Designing an antibody Fv against a thermonuclease family protein

A protein surface that mixes charged and nonpolar side chains poses an awkward problem: a binder must cover the greasy patches without stranding the charges beside them. The site on this thermonuclease family protein, from a Solirubrobacterales bacterium, was of that kind, with acidic loops lying among arginines, tyrosines and prolines.

Target sequence: MAKVDRVVDGDTAKVFVNGQDEYVRYIGIDTPESVKEGAPVECYGKEASRYNEQLLARNPQVRLVFDREKRDQYGRLLAYVYSGPILLQSELLRGGYATTLEIPPNTSKADQFAELESEAREAGRGLWSAC

Starting antibody: VH: QVQLQESGPGLVAPSQSLSITCTVSGFSETFLIDNWVRQPPGKGLEWLGMIRDDGNTYYNSALKSRLSISKDNSKSQVFLKMNSLHTDDTARYYCARTTPKGKAYWGQGTTVTVSS VL: DIVLTQSPASLSASVGETVTITCRASGNIIQRLAWYQQKQGKSPQLLVYYTSRLADGVPSRFSGSGSGTQYSLKINSLQPDDFGSYYCQHSGPPPTFGGGTKLEIK

The two are predicted to dock like this:
């Protein structure tokens, strides 16, 4: 459905979809800032960005699943991003590369994501031990 | 460091046009909204319009017929044009840049007086 | 366009008090609401975005809440630096500002 052109950071990617370039913001998660533009790179931000790249490297074709709001005020697509059976948000949370960020009305997976974040925190994964 | 600075005409006659330039420094160009906001003396903030990274513009519905917003990314400039000025358009005019990570950067504003 | 009605228009309070400012929207704005503080002679500064998220450097005594058409900003334990004007803003499209609330020393 969409071809990933590049990762922007741990929760954002540039894709080609329906004949157009688009930016996709991953619903329900927040990764540390990895881009050095007017602000310092946050702890574990580069790690999250690299992991997002690794998740997509084998299959840059992704399926975008929308929630209630399709776009944010910046014009980015808001989606759950699947690479085959893998939901990227779940893997980023499970590995300790992201925290949850629930912004209504796009909260369909909020409980699932909270559980994954709690699991990663209790196990001391990624940012939960390194930061 | 991020800085926005408005440059405008100061005094303009009624029925003429207003042009204001916002010059932005210290930024990268990702996921940004550039806003124009005005504040008449002793009054509240009034949003005028915005331009996104993709070039799409949005305007205050009451003022839309008189407003034009554009940008020149090569010069890091955002432009506001307002036609058919009235004395009620006297205000301090601000440009402001917002990001999805909860950052908002405002210029110090430029005063425009519309008077004969 | 969404009309935002702030209440009260002005408010007098003493240092150490807790105050609440409300913002009512003419339609559901799905928690796309921000709060700005403006001190006299200064540009506005962002306090809260997405209803309840504090902007960087904003003290935790500020808090935002709300849903649907009803939103509020709460300031616990007022400090001298908190006096000034407060504006709610719907982030759009298109964005709109509330009429403002002036918070003055009692």
């Amino acid at each position: 459905m969409a071809k990933v052109d590049r990762v922007v950071d741990g929760d954002t990617a540039k894709v080609f979809v329906n004949g157009q370039d688009e930016y996709v913001r991953y619903i329900g998660i927040d990764t540390p800032e990895s881009v050095k533009e007017g602000a310092p790179v946050e702890c574990y931000g580069k790690e999250a960005s690299r992991y997002n790249e690794q998740l997509l490297a084998r299959n840059p074709q992704v399926r975008l699943v929308f929630d209630r709001e399709k776009r944010d005020q910046y014009g980015r697509l808001l989606a759950y991003v699947y690479s085959g059976p893998i939901l990227l948000q779940s893997e980023l949370l499970r590995g300790g590369y992201a925290t949850t960020l629930e912004i209504p009305p796009n909260t369909s997976k909020a409980d699932q994501f909270a559980e994954l974040e709690s699991e990663a925190r209790e196990a001391g994964r990624g940012l939960w031990s390194a930061c | 460091q991020v800085q926005l600075q408005e440059s405008g005409p100061g005094l303009v006659a009624p029925s003429q046009s207003l042009s204001i330039t916002c010059t932005v420094s210290g930024f990268s160009e990702t996921f940004l909204i550039d806003n124009w906001v005005r504040q008449p003396p002793g009054k509240g903030l009034e949003w005028l319009g915005m331009i996104r990274d993709d070039g799409n513009t949005y305007y205050n519905s009451a003022l839309k017929s008189r407003l034009s917003i554009s940008k020149d990314n090569s010069k890091s400039q955002v432009f506001l044009k307002m036609n058919s000025l009235h004395t009620d358009d006297t205000a301090r005019y601000y440009c402001a840049r917002t990001t999805p990570k909860g950052k908002a950067y405002w210029g110090q504003g430029t005063t425009v007086t519309v008077s004969s | 366009d969404i009309v935002l009605t702030q209440s009260p228009a002005s408010l007098s309070a003493s240092v150490g008090e807790t105050v609440t400012i409300t913002c009512r929207a003419s339609g559901n704005i799905i928690q796309r609401l921000a709060w700005y503080q403006q001190k006299q002679g200064k540009s506005p500064q962002l306090l809260v975005y997405y209803t309840s998220r504090l902007a960087d450097g904003v003290p935790s005594r500020f808090s935002g809440s709300g849903s649907g058409t009803q939103y509020s900003l709460k300031i616990n334990s007022l400090q001298p630096d908190d006096f000034g004007s407060y504006y709610c803003q719907h982030s759009g499209p298109p964005p709109t500002f509330g009429g403002g609330t002036k918070l003055e020393i009692k």

Residues are numbered sequentially along each chain, not by an antibody scheme, and those without a VH or VL label belong to the target. All structures were computed, and each change in binding reflects a model's rating of the interface rather than a measurement. Each candidate was made from the current lead, initially the starting antibody, and compared with it.

The first candidate combined VH S28P, VH K103R and VL R53K. VH Ser28 had hydrogen-bonded to Glu37, VH Lys103 had grazed Ala39, and VL Arg53 had rested against Leu101. Predicted binding was essentially unchanged, and the substitutions were dropped. The proline lost Glu37, while the arginine settled against Ala39 and the lysine added a salt bridge to Asp30. Gains and losses may have cancelled.

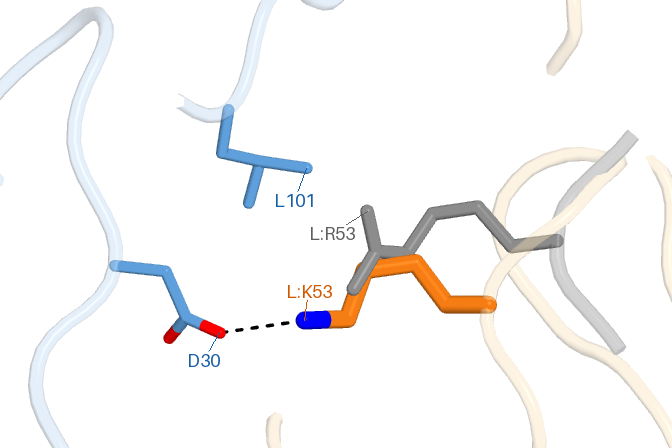
VL R53K is shown with Asp30 and Leu101, with the old side chain gray, the new one orange and target residues blue. These views use one predicted model apiece and draw its polar contacts as dashes; only those that persist from model to model count as bonds in the text.

Next came VH E29L, VH L32F and VL G92S. Of the original residues, only VH Leu32 had reached the target, brushing Tyr74. This candidate scored about level with the current lead, which stayed. The new leucine only skimmed Glu37, the phenylalanine skimmed Tyr74, and the serine found no partner, so the added bulk apparently buried little.

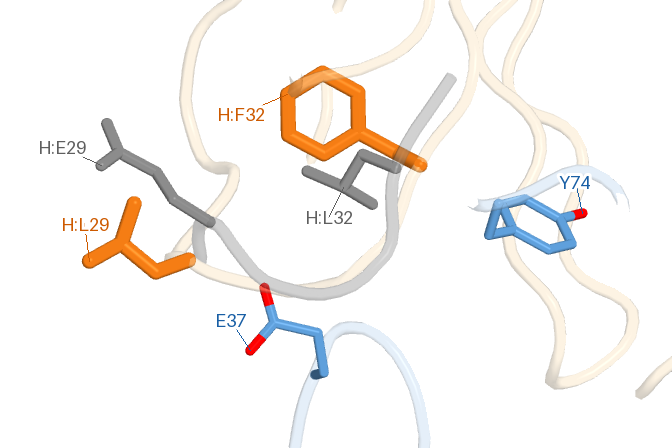
VH E29L and L32F are shown with Glu37 and Tyr74.

VH T98F and T99M replaced neighboring CDR-H3 threonines. VH Thr98 had lightly touched Tyr74, and the backbone of VH Thr99 had hydrogen-bonded to it. The predicted effect was neutral, and neither was kept. Both contacts persisted, as might be expected when one is marginal and the other uses main-chain atoms.

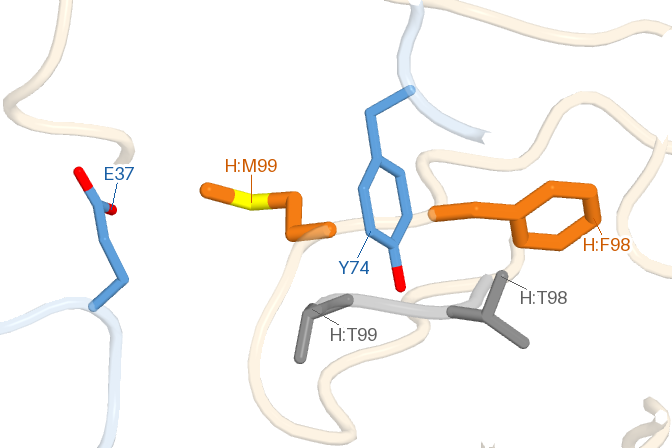
VH T99M and T98F are shown with Glu37 and Tyr74.

VH F31G was paired with VL R32K. VH Phe31 had nestled among Val8, Thr12, Tyr23 and Arg76, and VL Arg32 had hydrogen-bonded to the backbone of Arg71. Predicted affinity fell sharply, and the pair was rejected. The model could no longer place the antibody reliably. Removing a well-surrounded aromatic ring was the likelier cause, although the lysine may have contributed.

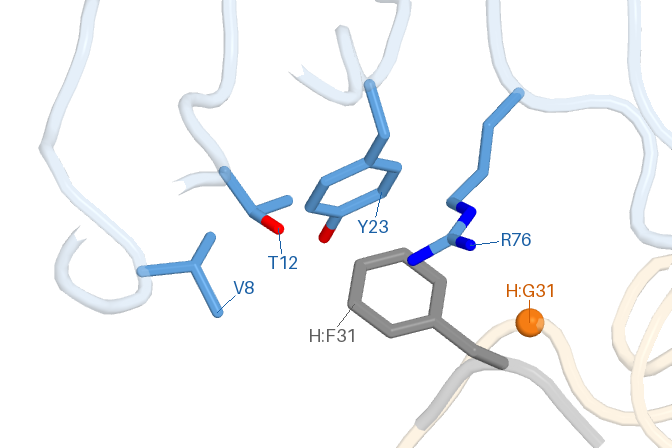
VH F31G, laid onto the earlier design's pose, is shown with Val8, Thr12, Tyr23 and Arg76.

Another candidate carried VH L32Y and P100D. VH Leu32 had been at the fringe of Tyr74, while VH Pro100 had lain against Tyr74 and Arg76. Predicted binding improved, and this became the current lead. The pose shifted, and VH Asp100 formed salt bridges with Arg25 and Arg76, despite the like charge of Asp11 nearby. The tyrosine made no lasting contact, so charge pairing was the more plausible explanation, though the substitutions were not tested separately.

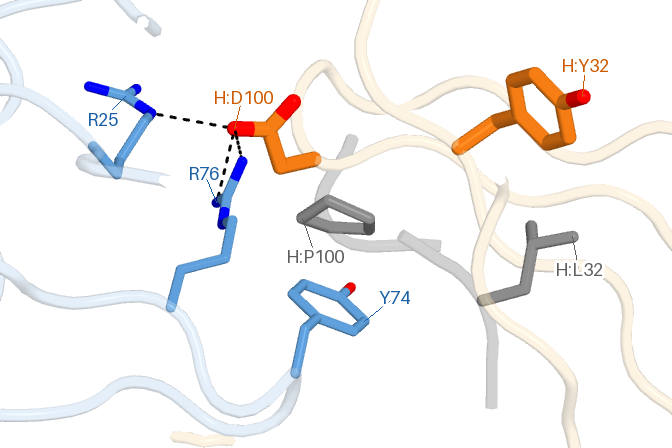
VH P100D and L32Y are shown with Arg25, Tyr74 and Arg76.

VH F27Y and VL I30V followed. In the new pose, VH Phe27 had leaned on Lys36 and VL Ile30 on Glu69. The candidate scored below the current lead and was set aside. The tyrosine made only glancing contacts with Lys36 and its neighbors, and the valine lay against Pro105 instead of Glu69. Looser packing at either position could have been responsible.

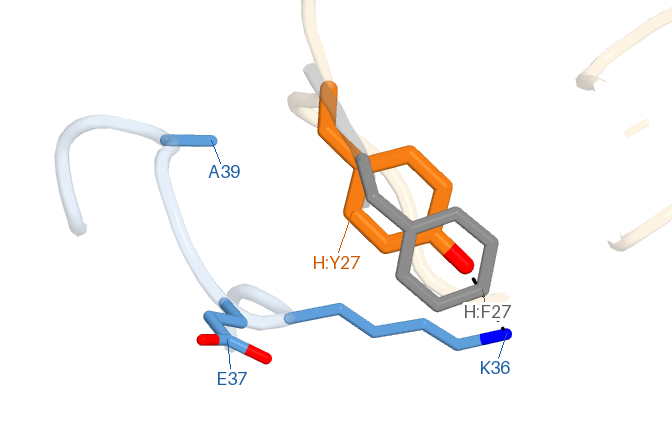
VH F27Y is shown with Lys36, Glu37 and Ala39.

VH T30L, VH K103R and VL G92Y were then introduced together. VH Thr30 had hydrogen-bonded to Asp9 and the Ser34 backbone and touched Glu33, VH Lys103 had paired with Glu42, and VL Gly92 had grazed Gln73. Predicted affinity rose, and all three were carried forward. In another shift of pose, VH Arg103 formed a salt bridge with Glu33, VH Phe31 regained an earlier contact with Thr12, and VH Ser28 bonded to Glu37 again. The leucine merely brushed Val8 and Tyr23, and the tyrosine Glu69. The gain may have come from the overall reseating, since K103R had also appeared in a neutral candidate.

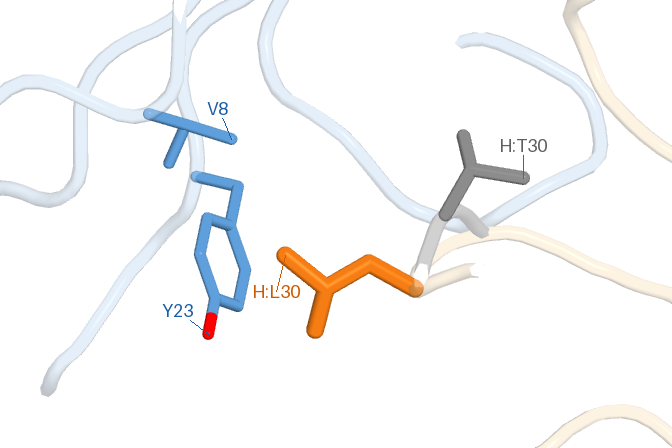
VH T30L is shown with Val8 and Tyr23, with the old binder laid onto the new pose.

The next substitutions were VH L30R and D100S. VH Leu30 had sat at the edge of Val8 and Tyr23, while VH Asp100 had held Arg76 by a salt bridge and Tyr74 by a backbone hydrogen bond. The predicted effect was negative, so the current lead stood. The serine offered Arg76 only a hydrogen bond, and the new arginine put a positive charge beside it. The pose moved, and VH Phe31 lost Thr12 and Tyr23. Both substitutions probably made the surroundings less suitable for Arg76.

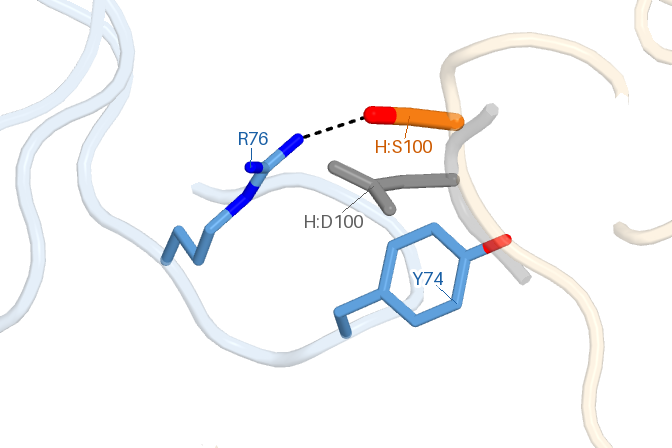
VH D100S is shown with Tyr74 and Arg76.

VH S28T was combined with VL Q31I. VH Ser28 had hydrogen-bonded to Glu37, and VL Gln31 had rested on Pro104. The pair was predicted to improve binding and entered the current lead. The threonine lay against Glu37 without the hydrogen bond, and the isoleucine kept Pro104. A proline ring is largely nonpolar, so isoleucine plausibly suited it better than an amide did, but either substitution could have supplied the gain.

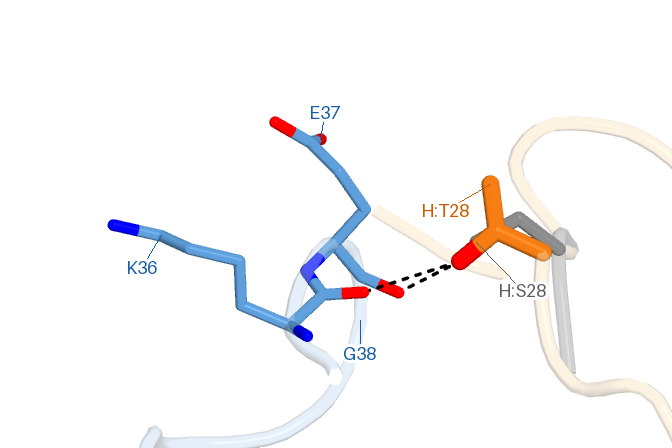
VH S28T is shown with Lys36, Glu37 and Gly38.

VH E29S and VL I30L came next. VH Glu29 had been close to the like-charged Glu33, and VL Ile30 now lay against Pro104. Predicted binding stayed about the same, and neither was adopted. The serine hydrogen-bonded to Glu37 and the leucine retained Pro104, but VH Thr28 lost Glu37, and VH Lys101 switched from Asp9 to Asp11. Relieving the repulsion seemed mainly to rearrange contacts.

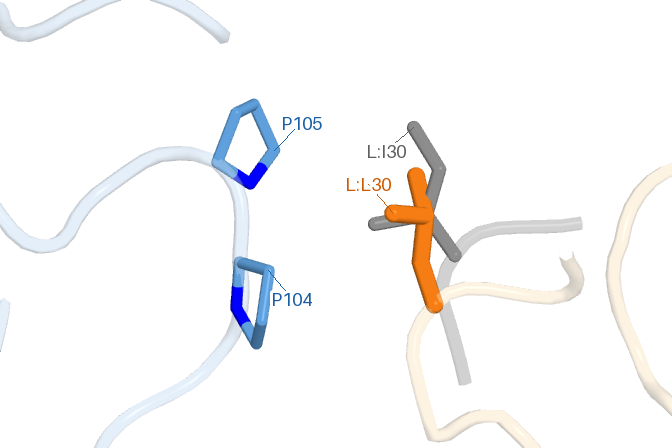
VL I30L is shown with Pro104 and Pro105.

VL I30L was tried again, this time with VL S91D. VL Ile30 had contacted Pro104, and VL Ser91 had just reached Gln73. Predicted binding was reduced, and the candidate was discarded. The leucine again kept Pro104, and the aspartate gained a hydrogen bond to Gln73, so the contacts did not explain the decline. One possibility was the cost of partly burying a charge against an acidic target.

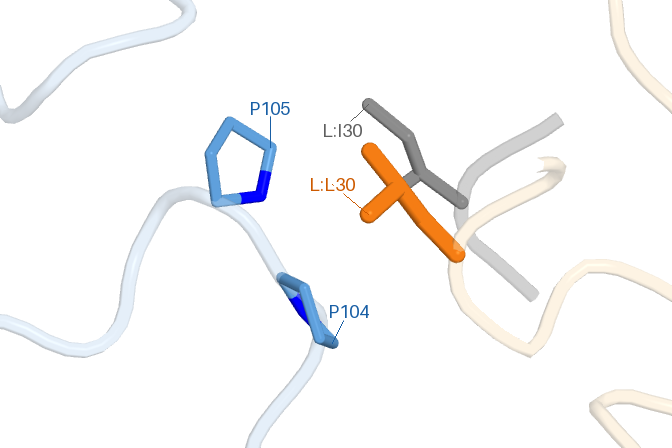
VL I30L is shown beside Pro104 and Pro105.

VH E29S returned alongside VH I33G. VH Glu29 had faced Glu33, while VH Ile33 had pressed against Gln73 and Tyr74. This candidate scored far below the current lead and was not kept. The serine bonded to Glu37 as before, but the glycine lost Gln73 and scarcely reached Tyr74. Because E29S had been tolerated in another pairing, the missing isoleucine side chain was the probable cause.

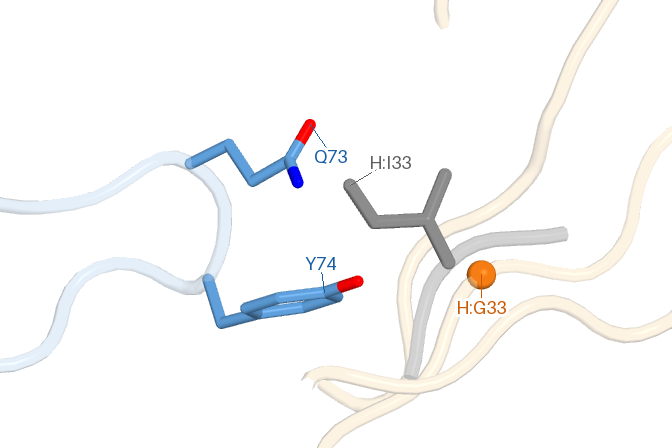
VH I33G is shown with Gln73 and Tyr74.

VH D100W and VL I30F introduced aromatic rings where VH Asp100 had engaged Tyr74 and Arg76, and VL Ile30 had met Pro104. They were predicted to impair binding severely and were rejected. The phenylalanine kept Pro104, and the tryptophan spread across Arg25, Asp72, Tyr74, Leu78 and Ile103. However, the Arg76 salt bridge vanished, the pose shifted, and VH Phe31 lost Thr12. Broader contact apparently could not replace a matched charge.

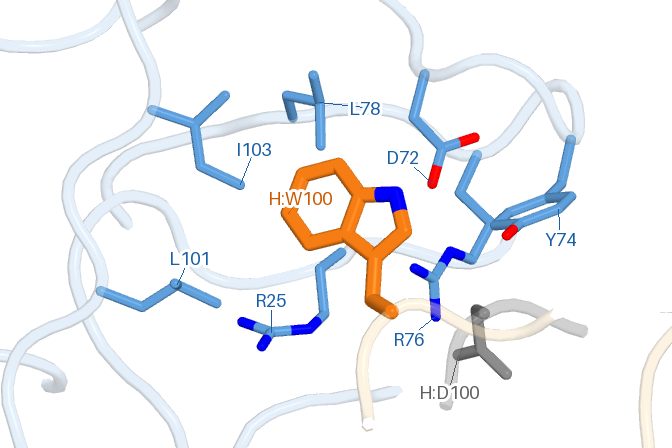
VH D100W is shown with Arg25, Asp72, Tyr74, Arg76, Leu78, Leu101 and Ile103.

VH Y32H and Y105F altered peripheral tyrosines. VH Tyr32 had grazed Tyr74, and VH Tyr105 had no stable target contact. Predicted affinity fell, leaving the current lead in place. The replacements touched the target much as before, yet VH Arg103 lost its salt bridge to Glu33 and VH Thr28 left Glu37. The effect may have been indirect, through the support these rings gave the loops.

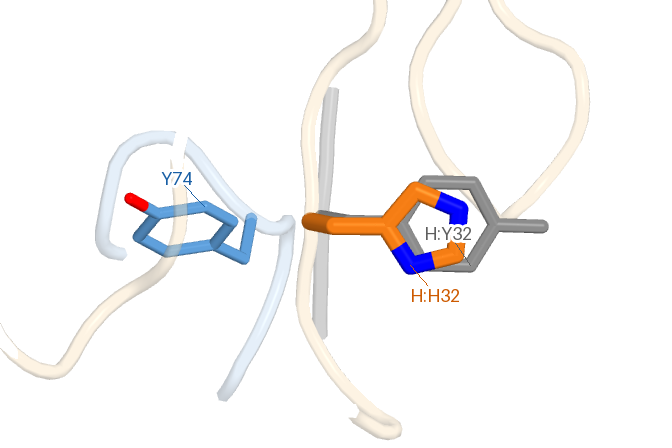
VH Y32H is shown with Tyr74.

VH F31Y was tested with VL I31D and VL R53Y. VH Phe31 had fitted among Thr12, Tyr23, Tyr74 and Arg76, VL Ile31 had covered Pro104, and VL Arg53 had paired with Asp30 while touching Leu101. The predicted effect was strongly negative, and the substitutions were dropped. No dependable binding orientation emerged. A hydroxyl in a snug site, a charge against proline and a lost salt bridge were all plausible causes that could not be separated.

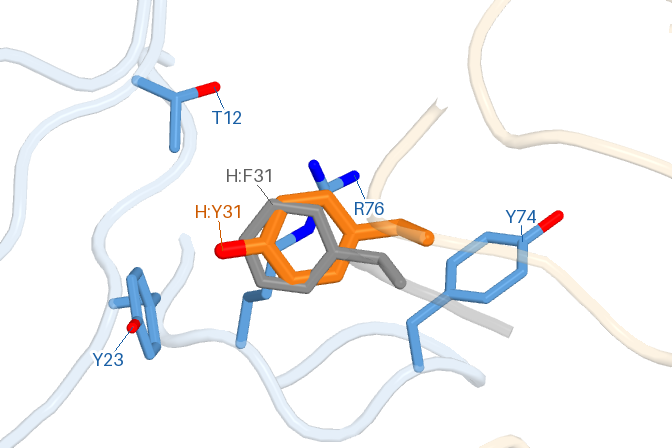
VH F31Y is shown with Thr12, Tyr23, Tyr74 and Arg76.

The best design overall carried VH S28T, T30L, L32Y, P100D and K103R, with VL Q31I and G92Y. It scored far above the starting antibody in predicted binding, and its interface was modelled with confidence.

Final antibody: VH: QVQLQESGPGLVAPSQSLSITCTVSGFTELFYIDNWVRQPPGKGLEWLGMIRDDGNTYYNSALKSRLSISKDNSKSQVFLKMNSLHTDDTARYYCARTTDKGRAYWGQGTTVTVSS VL: DIVLTQSPASLSASVGETVTITCRASGNIIIRLAWYQQKQGKSPQLLVYYTSRLADGVPSRFSGSGSGTQYSLKINSLQPDDFGSYYCQHSYPPPTFGGGTKLEIK

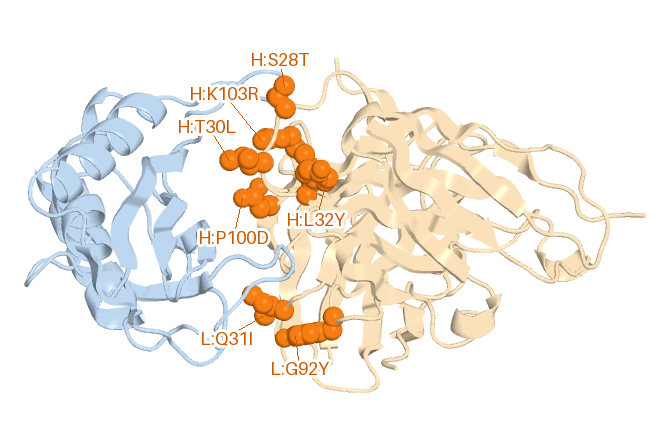
The final complex is shown with the target pale blue, the binder pale orange and side chains that differ from the start as orange spheres.

The predictions favored a binder built around Tyr74 and Arg76, with phenylalanine at VH 31 reaching toward Thr12 and Tyr23, isoleucine at VH 33 against Gln73 and Tyr74, and aspartate at VH 100 pairing with Arg76. Around this core, they favored positive charges facing the acidic residues: VH Lys101 with Asp9, VH Arg103 with Glu33, VL Arg32 with Glu69 and VL Arg53 with Asp30. Aliphatic side chains at VL 30 and 31 suited Pro104, while VL Tyr50 covered Ile103 and VH Thr28 met Glu37.

The predictions argued against glycine at VH 31 or 33, losing the charge at VH 100, placing a positive charge beside Arg76, and adding aspartate at VL 31 or 91. They also cautioned against treating peripheral aromatic residues as freely exchangeable. Since substitutions were always tested in groups, these preferences remained inferences, but the favored pattern was snug nonpolar packing bordered by complementary charges.